The binder covers a largely hydrophobic surface of a DUF2187 domain-containing protein from Bacillaceae, where strands, loops and part of a helix present nonpolar side chains alongside a few charged ones. It is a nanobody (VHH), followed here through a ranked series of mutants. All structures are computer models, and every effect on binding is predicted by evaluating those models rather than measured.

Target sequence: MDLYVNGEYQSVDIGYVKEIKESSVVFIVKDGEVEMAIDSVTLDAIQTIIQMDEDALIPLDLETKTVILDGEPTK

Starting nanobody: EVQLVESGGGVVQPGGSLRLSCAASGFTVGTTNMYWYRQAAGIERELIASIYVLGVTSYVDSVKGRFTISRDNSENTMYLQMNSLRAEDTGLYYCAARRFTGGGFRDYWGQGTLVTVSS

Backbone model:
């Protein structure tokens, strides 16, 4: 059952962490898998979250291929 | 079993305030991306506010500056503080969560709480 969102996702998606690599993460997103290059500070944050809840979904900007860490609302 | 229960709706005058609560069970609010939606009569349910796992928040323009989404991990509850209420804010307010379960994305919804802004 899909979460209803006014059909204009404006740069905030959610990803399940499938694999953590040395300097990247493979995420499962709605339309498949995406691998994103991720700096060491962000990688540490993701690892901490997943250790608390392995099913946690990470907010992503798929347009810029970045993890959303500090929140200016995007629309 | 995942369950979301909204409360705090009611009748309020224009310019008034209400705080909605979304009590969650079956998952941890602090590590789950969660959302507030509203539905006025005759229109589609609309997303109005989001809170993400790293504390990032997002609002639609019509509520920005008036509504604040937050959560309390010790109570496993998400909130929506609504200030400067207007007649057009009248509607059913729903909380929602998206989780990854059984190899796929799953959406969970509460039953809704009614907010009526009326003089």
């Amino acid at each position: 059952m899909d979460l209803y969102v006014n059909g204009e996702y404006q740069s905030v998606d959610i990803g399940y962490v499938k694999e953590i690599k040395e300097s990247s993460v493979v995420f499962i997103v709605k339309d498949g898998e995406v691998e994103m290059a991720i700096d060491s500070v962000t990688l540490d944050a993701i690892q901490t979250i997943i250790q608390m809840d392995e099913d946690a979904l990470i907010p992503l900007d798929l347009e810029t291929k970045t993890v959303i860490l500090d929140g200016e609302p995007t629309k | 079993e995942v369950q979301l229960v909204e409360s705090g709706g009611g009748v309020v005058q224009p310019g008034g305030s209400l705080r909605l609560s979304c009590a969650a069970s079956g998952f941890t609010v602090g590590t789950t991306n969660m959302y507030w939606y509203r539905q006025a009569a005759g229109i589609e349910r609309e997303l109005i506010a989001s809170i993400y796992v790293l504390g990032v928040t997002s609002y639609v323009d019509s509520v920005k500056g008036r509504f604040t989404i937050s959560r309390d991990n010790s109570e496993n509850t998400m909130y929506l503080q609504m200030n400067s209420l207007r007649a057009e804010d009248t509607g059913l307010y729903y909380c929602a969560a998206r989780r990854f379960t059984g190899g796929g994305f799953r959406d969970y919804w509460g039953q809704g709480t009614l907010v009526t802004v009326s003089s």

Residues are numbered sequentially along each chain, not by an antibody scheme.

## Mutant 1: T57D

What happens when T57D puts a negative charge in the binder's CDR2?

Result: The mutant ranks worse, and the starting design stays. Thr57 only grazes target Gly71 and Pro73, and the aspartate version cannot be placed reliably, so the contacts do not explain the loss.

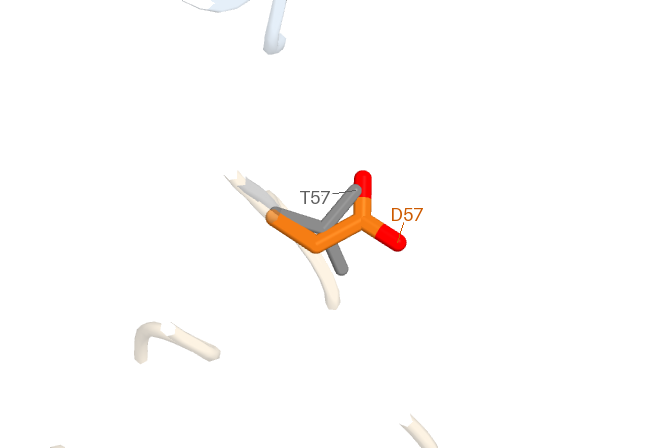
T57D on the earlier pose, with the old side chain gray and the new one orange; target residues, blue in other close-ups, are too distant to draw. Dashes in these pictures mark polar contacts in a single prediction; the text goes by what most predictions agree on, which may be fewer bonds.

## Mutant 2: F100Y

How does CDR3 respond to the hydroxyl added by F100Y?

Result: Predicted affinity falls sharply, so Phe100 stays. Its ring lies against target Tyr16, Ile28 and Leu57, whereas tyrosine yields no dependable model of the complex. Burying a hydroxyl without a hydrogen-bond partner is costly, which may be the problem here.

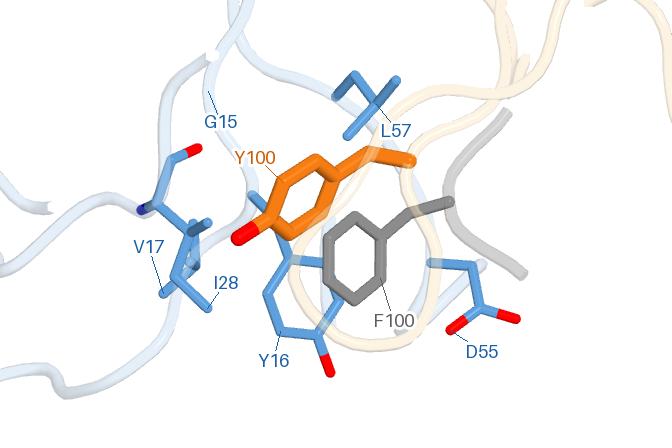
F100Y on the earlier pose, among target Tyr16, Ile28 and Leu57.

## Mutant 3: D107L

Does it matter if D107L trades a CDR3 charge for a hydrophobic side chain?

Result: The swap is predicted to be very damaging and is dropped. Asp107 has no consistent contact with the target, yet the mutant has no reliable pose. The aspartate may help shape its own loop, though the contacts cannot show this.

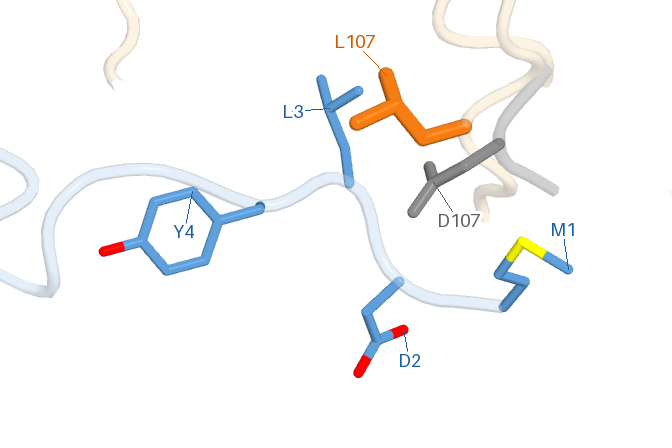
D107L on the earlier pose, near target Met1, Asp2, Leu3 and Tyr4.

## Mutant 4: T31K

What does T31K, which brings a long, positive side chain, do in CDR1?

Result: This mutant is expected to be a much weaker binder, and Thr31 remains. The threonine rests against target Met52 and Asp53 and hydrogen-bonds to the latter. Lysine could in principle pair with that aspartate, but no convincing complex emerges, perhaps because it is too long for the space.

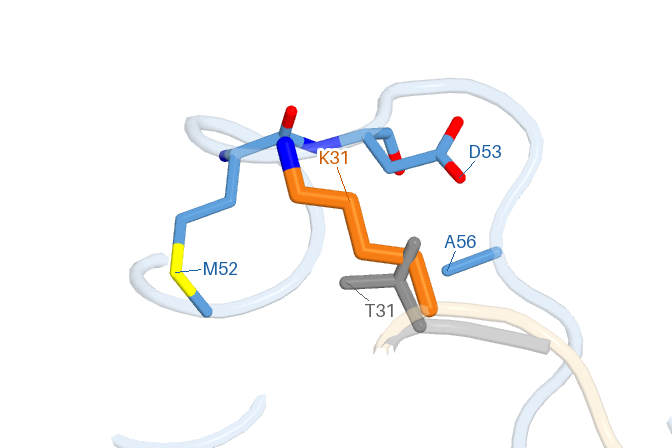
T31K on the earlier pose, beside target Met52, Asp53 and Ala56.

## Mutant 5: S58D

How does the binder fare when S58D makes a small CDR2 residue acidic?

Result: It ranks far worse, leaving the start as the best design so far. Ser58 merely brushes target Pro73, too light a contact to explain the drop, and the mutant's placement is uncertain.

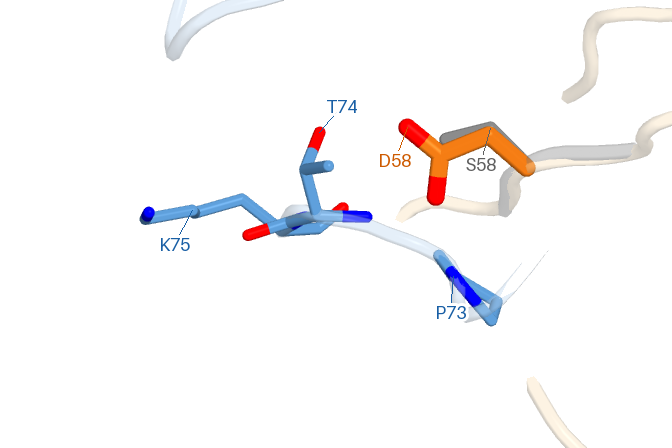
S58D on the earlier pose, near target Pro73, Thr74 and Lys75.

## Mutant 6: R98L

What follows when R98L replaces a CDR3 arginine with a shorter, uncharged leucine?

Result: Predicted affinity rises, and R98L is carried forward. Arg98 lies against target Ile14. Leu98 keeps that contact and, as the binder shifts, also meets target Met1 and Leu57. These nonpolar neighbours probably suit leucine better than a charged group that needs water or a polar partner.

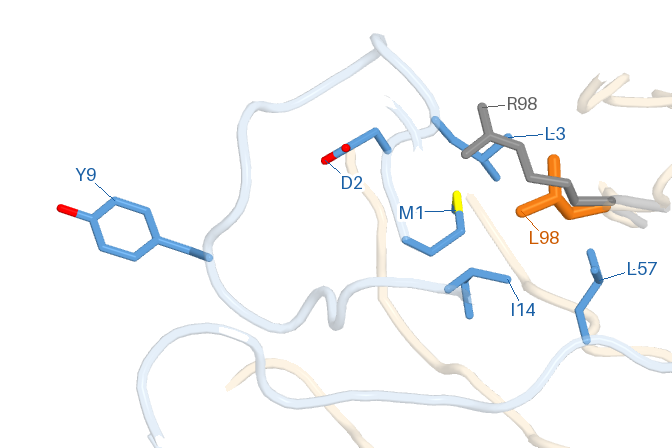
R98L with target Met1, Ile14 and Leu57.

## Mutant 7: S58Y

With Leu98 in place, what does S58Y achieve by adding an aromatic ring to CDR2?

Result: The ranking is about the same, so Ser58 stays. In the best design so far, the serine sits against target Pro73. Tyrosine instead touches and hydrogen-bonds to target Gln10, while binder Leu54 picks up target Pro59. Although the backgrounds differ, this suggests that aspartate's trouble here is charge rather than size.

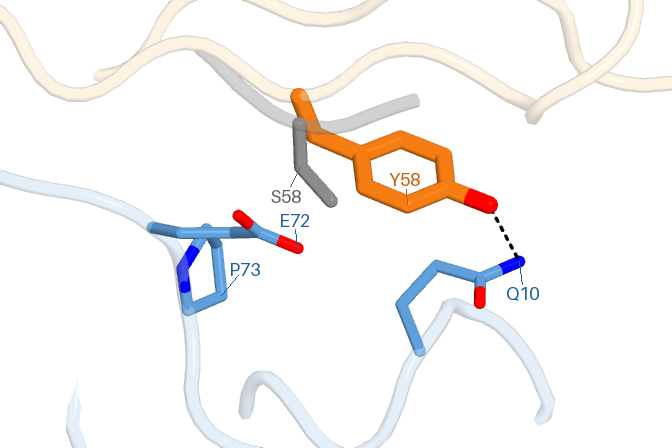
S58Y near target Gln10, Glu72 and Pro73.

## Mutant 8: N33M

How does a flexible, nonpolar methionine compare with asparagine in the CDR1 swap N33M?

Result: Predicted affinity hardly moves, and the swap is not kept. Asn33 hydrogen-bonds to the backbone of target Leu57, whereas Met33 nestles against target Ile14, Leu57, Ile58 and Pro59. Binder Trp109 gains target Met1, but binder Arg99 loses its salt bridge to target Asp53, and binder Phe100 leaves target Leu57. Gains and losses may simply cancel.

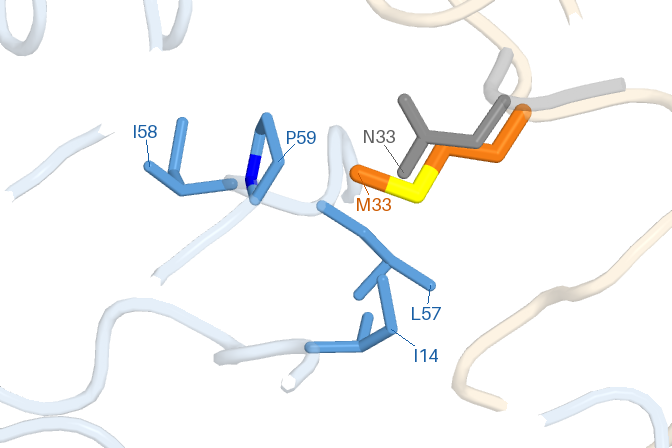
N33M with target Ile14, Leu57, Ile58 and Pro59.

## Mutant 9: Y59V

What if Y59V exchanges a CDR2 ring for a small, branched side chain?

Result: The swap is predicted to be tolerated, with no real gain, and Tyr59 is retained. Tyrosine only skims target Gln10 and Glu72, and valine still skims Gln10, so this position seems to contribute little to the interface.

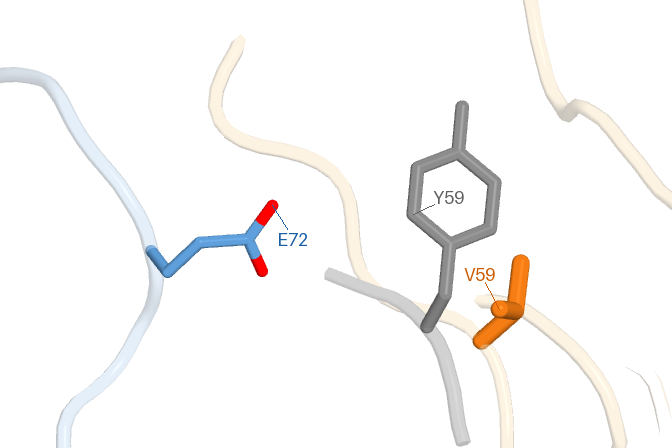
Y59V near target Glu72.

## Mutant 10: Y52I

How does Y52I, an aromatic-to-aliphatic swap elsewhere in CDR2, turn out?

Result: The mutant is predicted to bind worse and is set aside. Tyr52 spans target Val12, Ile14 and Pro59, but isoleucine reaches only Pro59. The binder also shifts, and its Arg99 loses the salt bridge to target Asp53. The broad ring apparently covers a surface that isoleucine cannot.

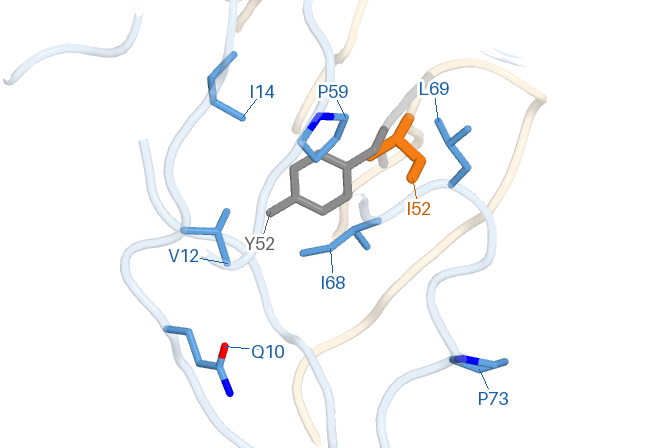
Y52I with target Val12, Ile14 and Pro59.

## Mutant 11: F105L

What is the effect of F105L, which removes a CDR3 ring but keeps the position hydrophobic?

Result: A much weaker binder is expected, so Phe105 stays. It presses against target Ile28, Val29 and Leu57, and with leucine no trustworthy pose is found. Hydrophobicity alone seems insufficient without the ring's size and flat shape.

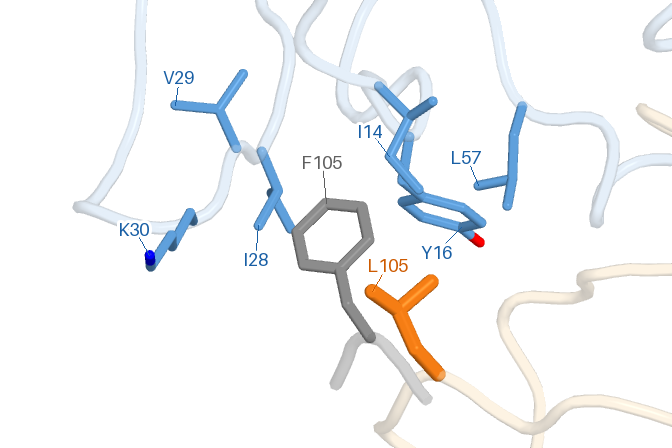
F105L among target Ile28, Val29 and Leu57.

## Mutant 12: G30R

What comes of G30R, which turns a CDR1 glycine into a large, charged arginine?

Result: The mutant ranks better and becomes the best design so far, carrying G30R and R98L. Gly30 makes no lasting target contact, while Arg30 leans on target Met52 in a shifted pose. Since that partner is uncharged, any direct benefit probably comes from packing by the long side chain.

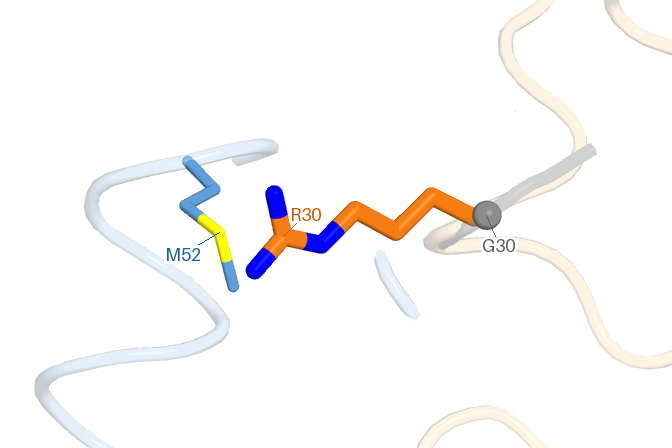
G30R beside target Met52.

## Mutant 13: F105P

How does the design respond when F105P puts a rigid proline in CDR3?

Result: Predicted affinity falls steeply, and the swap is discarded. Phe105 touches target Ile28, Val29 and Leu57, but Pro105 meets target Met1 and Leu3 in a different binding arrangement. Together with the leucine result, this suggests that the aromatic ring helps anchor the binder. Proline may also distort the loop.

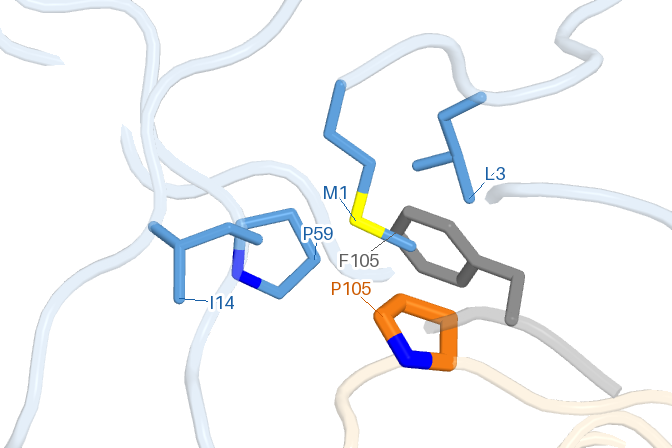
F105P, with the old binder laid onto the new pose, near target Met1 and Leu3.

## Mutant 14: N33P

And what does proline do in CDR1, through N33P?

Result: This mutant is expected to be a stronger binder, and N33P joins G30R and R98L. The asparagine's hydrogen bond to the backbone of target Leu57 gives way to packing against target Ile14 and Leu57. Binder Thr31 trades target Met52 for Ala56, while binder Arg99 and Phe100 lose their respective links to target Asp53 and Leu57. Methionine also packs here without improving the ranking, so proline's edge may lie in its compactness or in stiffening the loop.

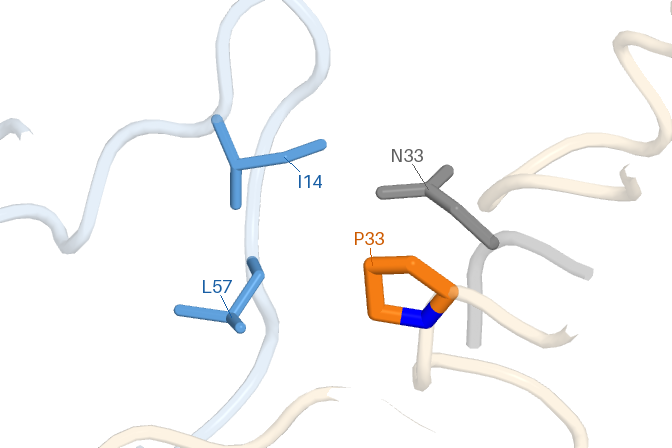
N33P with target Ile14 and Leu57.

## Mutant 15: L54I

Does moving a side-chain branch, as L54I does in CDR2, make a difference?

Result: The mutant ranks worse, so Leu54 is kept. Both isomers touch target Ile49 and Leu69, leaving the difference unexplained by contacts. Branching nearer the backbone may fit this loop less comfortably.

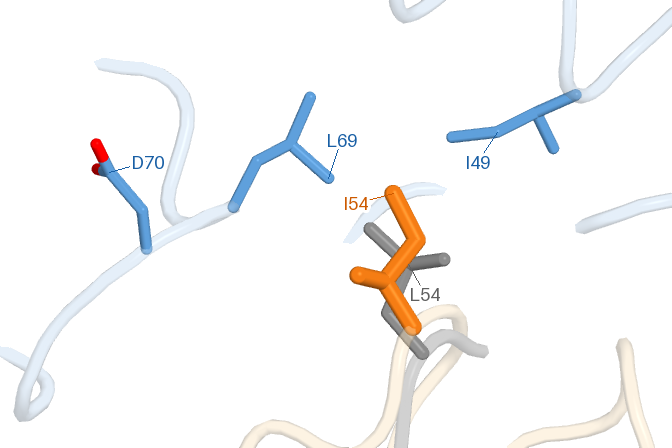
L54I with target Ile49, Leu69 and Asp70.

## Mutant 16: R30K

What changes when R30K exchanges one positive CDR1 residue for another?

Result: Predicted binding is about the same, and Arg30 stays. In the best design so far, arginine only grazes target Met52, while lysine settles against it as the pose shifts. Either long side chain appears to serve.

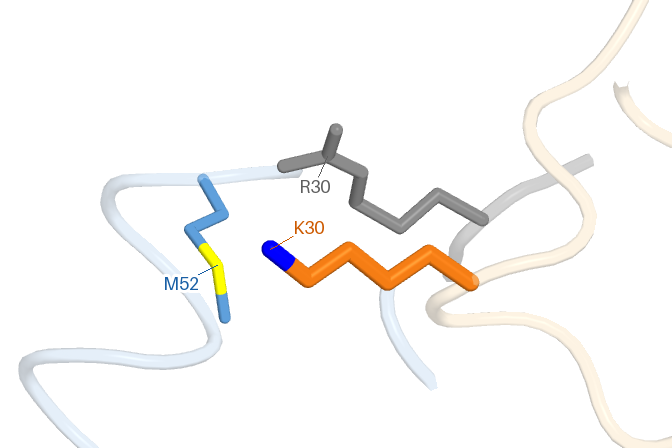
R30K beside target Met52.

## The overall best design

Mutant 14, combining G30R, N33P and R98L, is the overall best. It ranks far better than the start, and its interface is modelled with confidence.

Final nanobody: EVQLVESGGGVVQPGGSLRLSCAASGFTVRTTPMYWYRQAAGIERELIASIYVLGVTSYVDSVKGRFTISRDNSENTMYLQMNSLRAEDTGLYYCAALRFTGGGFRDYWGQGTLVTVSS

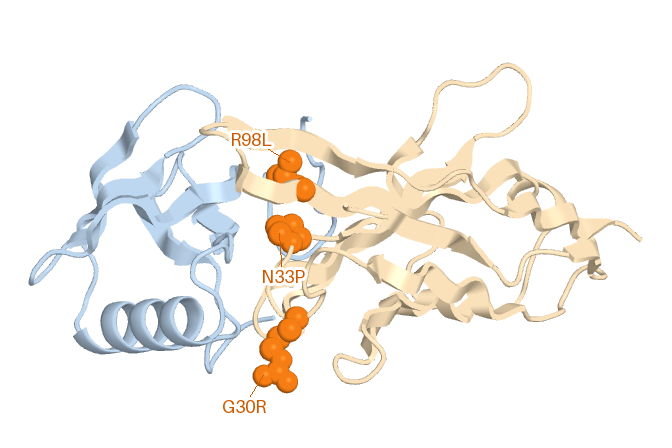
The whole final complex, with the target pale blue, the binder pale orange and the side chains changed by G30R, N33P and R98L as orange spheres.

## What this target wants from a binder

The predictions favor well-fitted hydrophobic side chains over target Ile14, Ile28, Leu57 and Pro59. In the binder's CDR3, that means phenylalanines at 100 and 105 and leucine rather than arginine at 98. In CDR2, they favor the ring of Tyr52 and leucine at 54, with Val53 and Val56 extending the packing to target Ile49, Ile68 and Leu69. In CDR1, they favor arginine or lysine at 30, proline at 33, and Thr31, which hydrogen-bonds to target Asp53 and, backbone to backbone, to target Leu57.

They argue against aspartate at binder positions 57 and 58, lysine at 31, an added hydroxyl at 100, isoleucine at 54, and removing the aromatic rings at 52 or 105. They also favor keeping binder Asp107 over leucine, even though it makes no consistent contact with the target.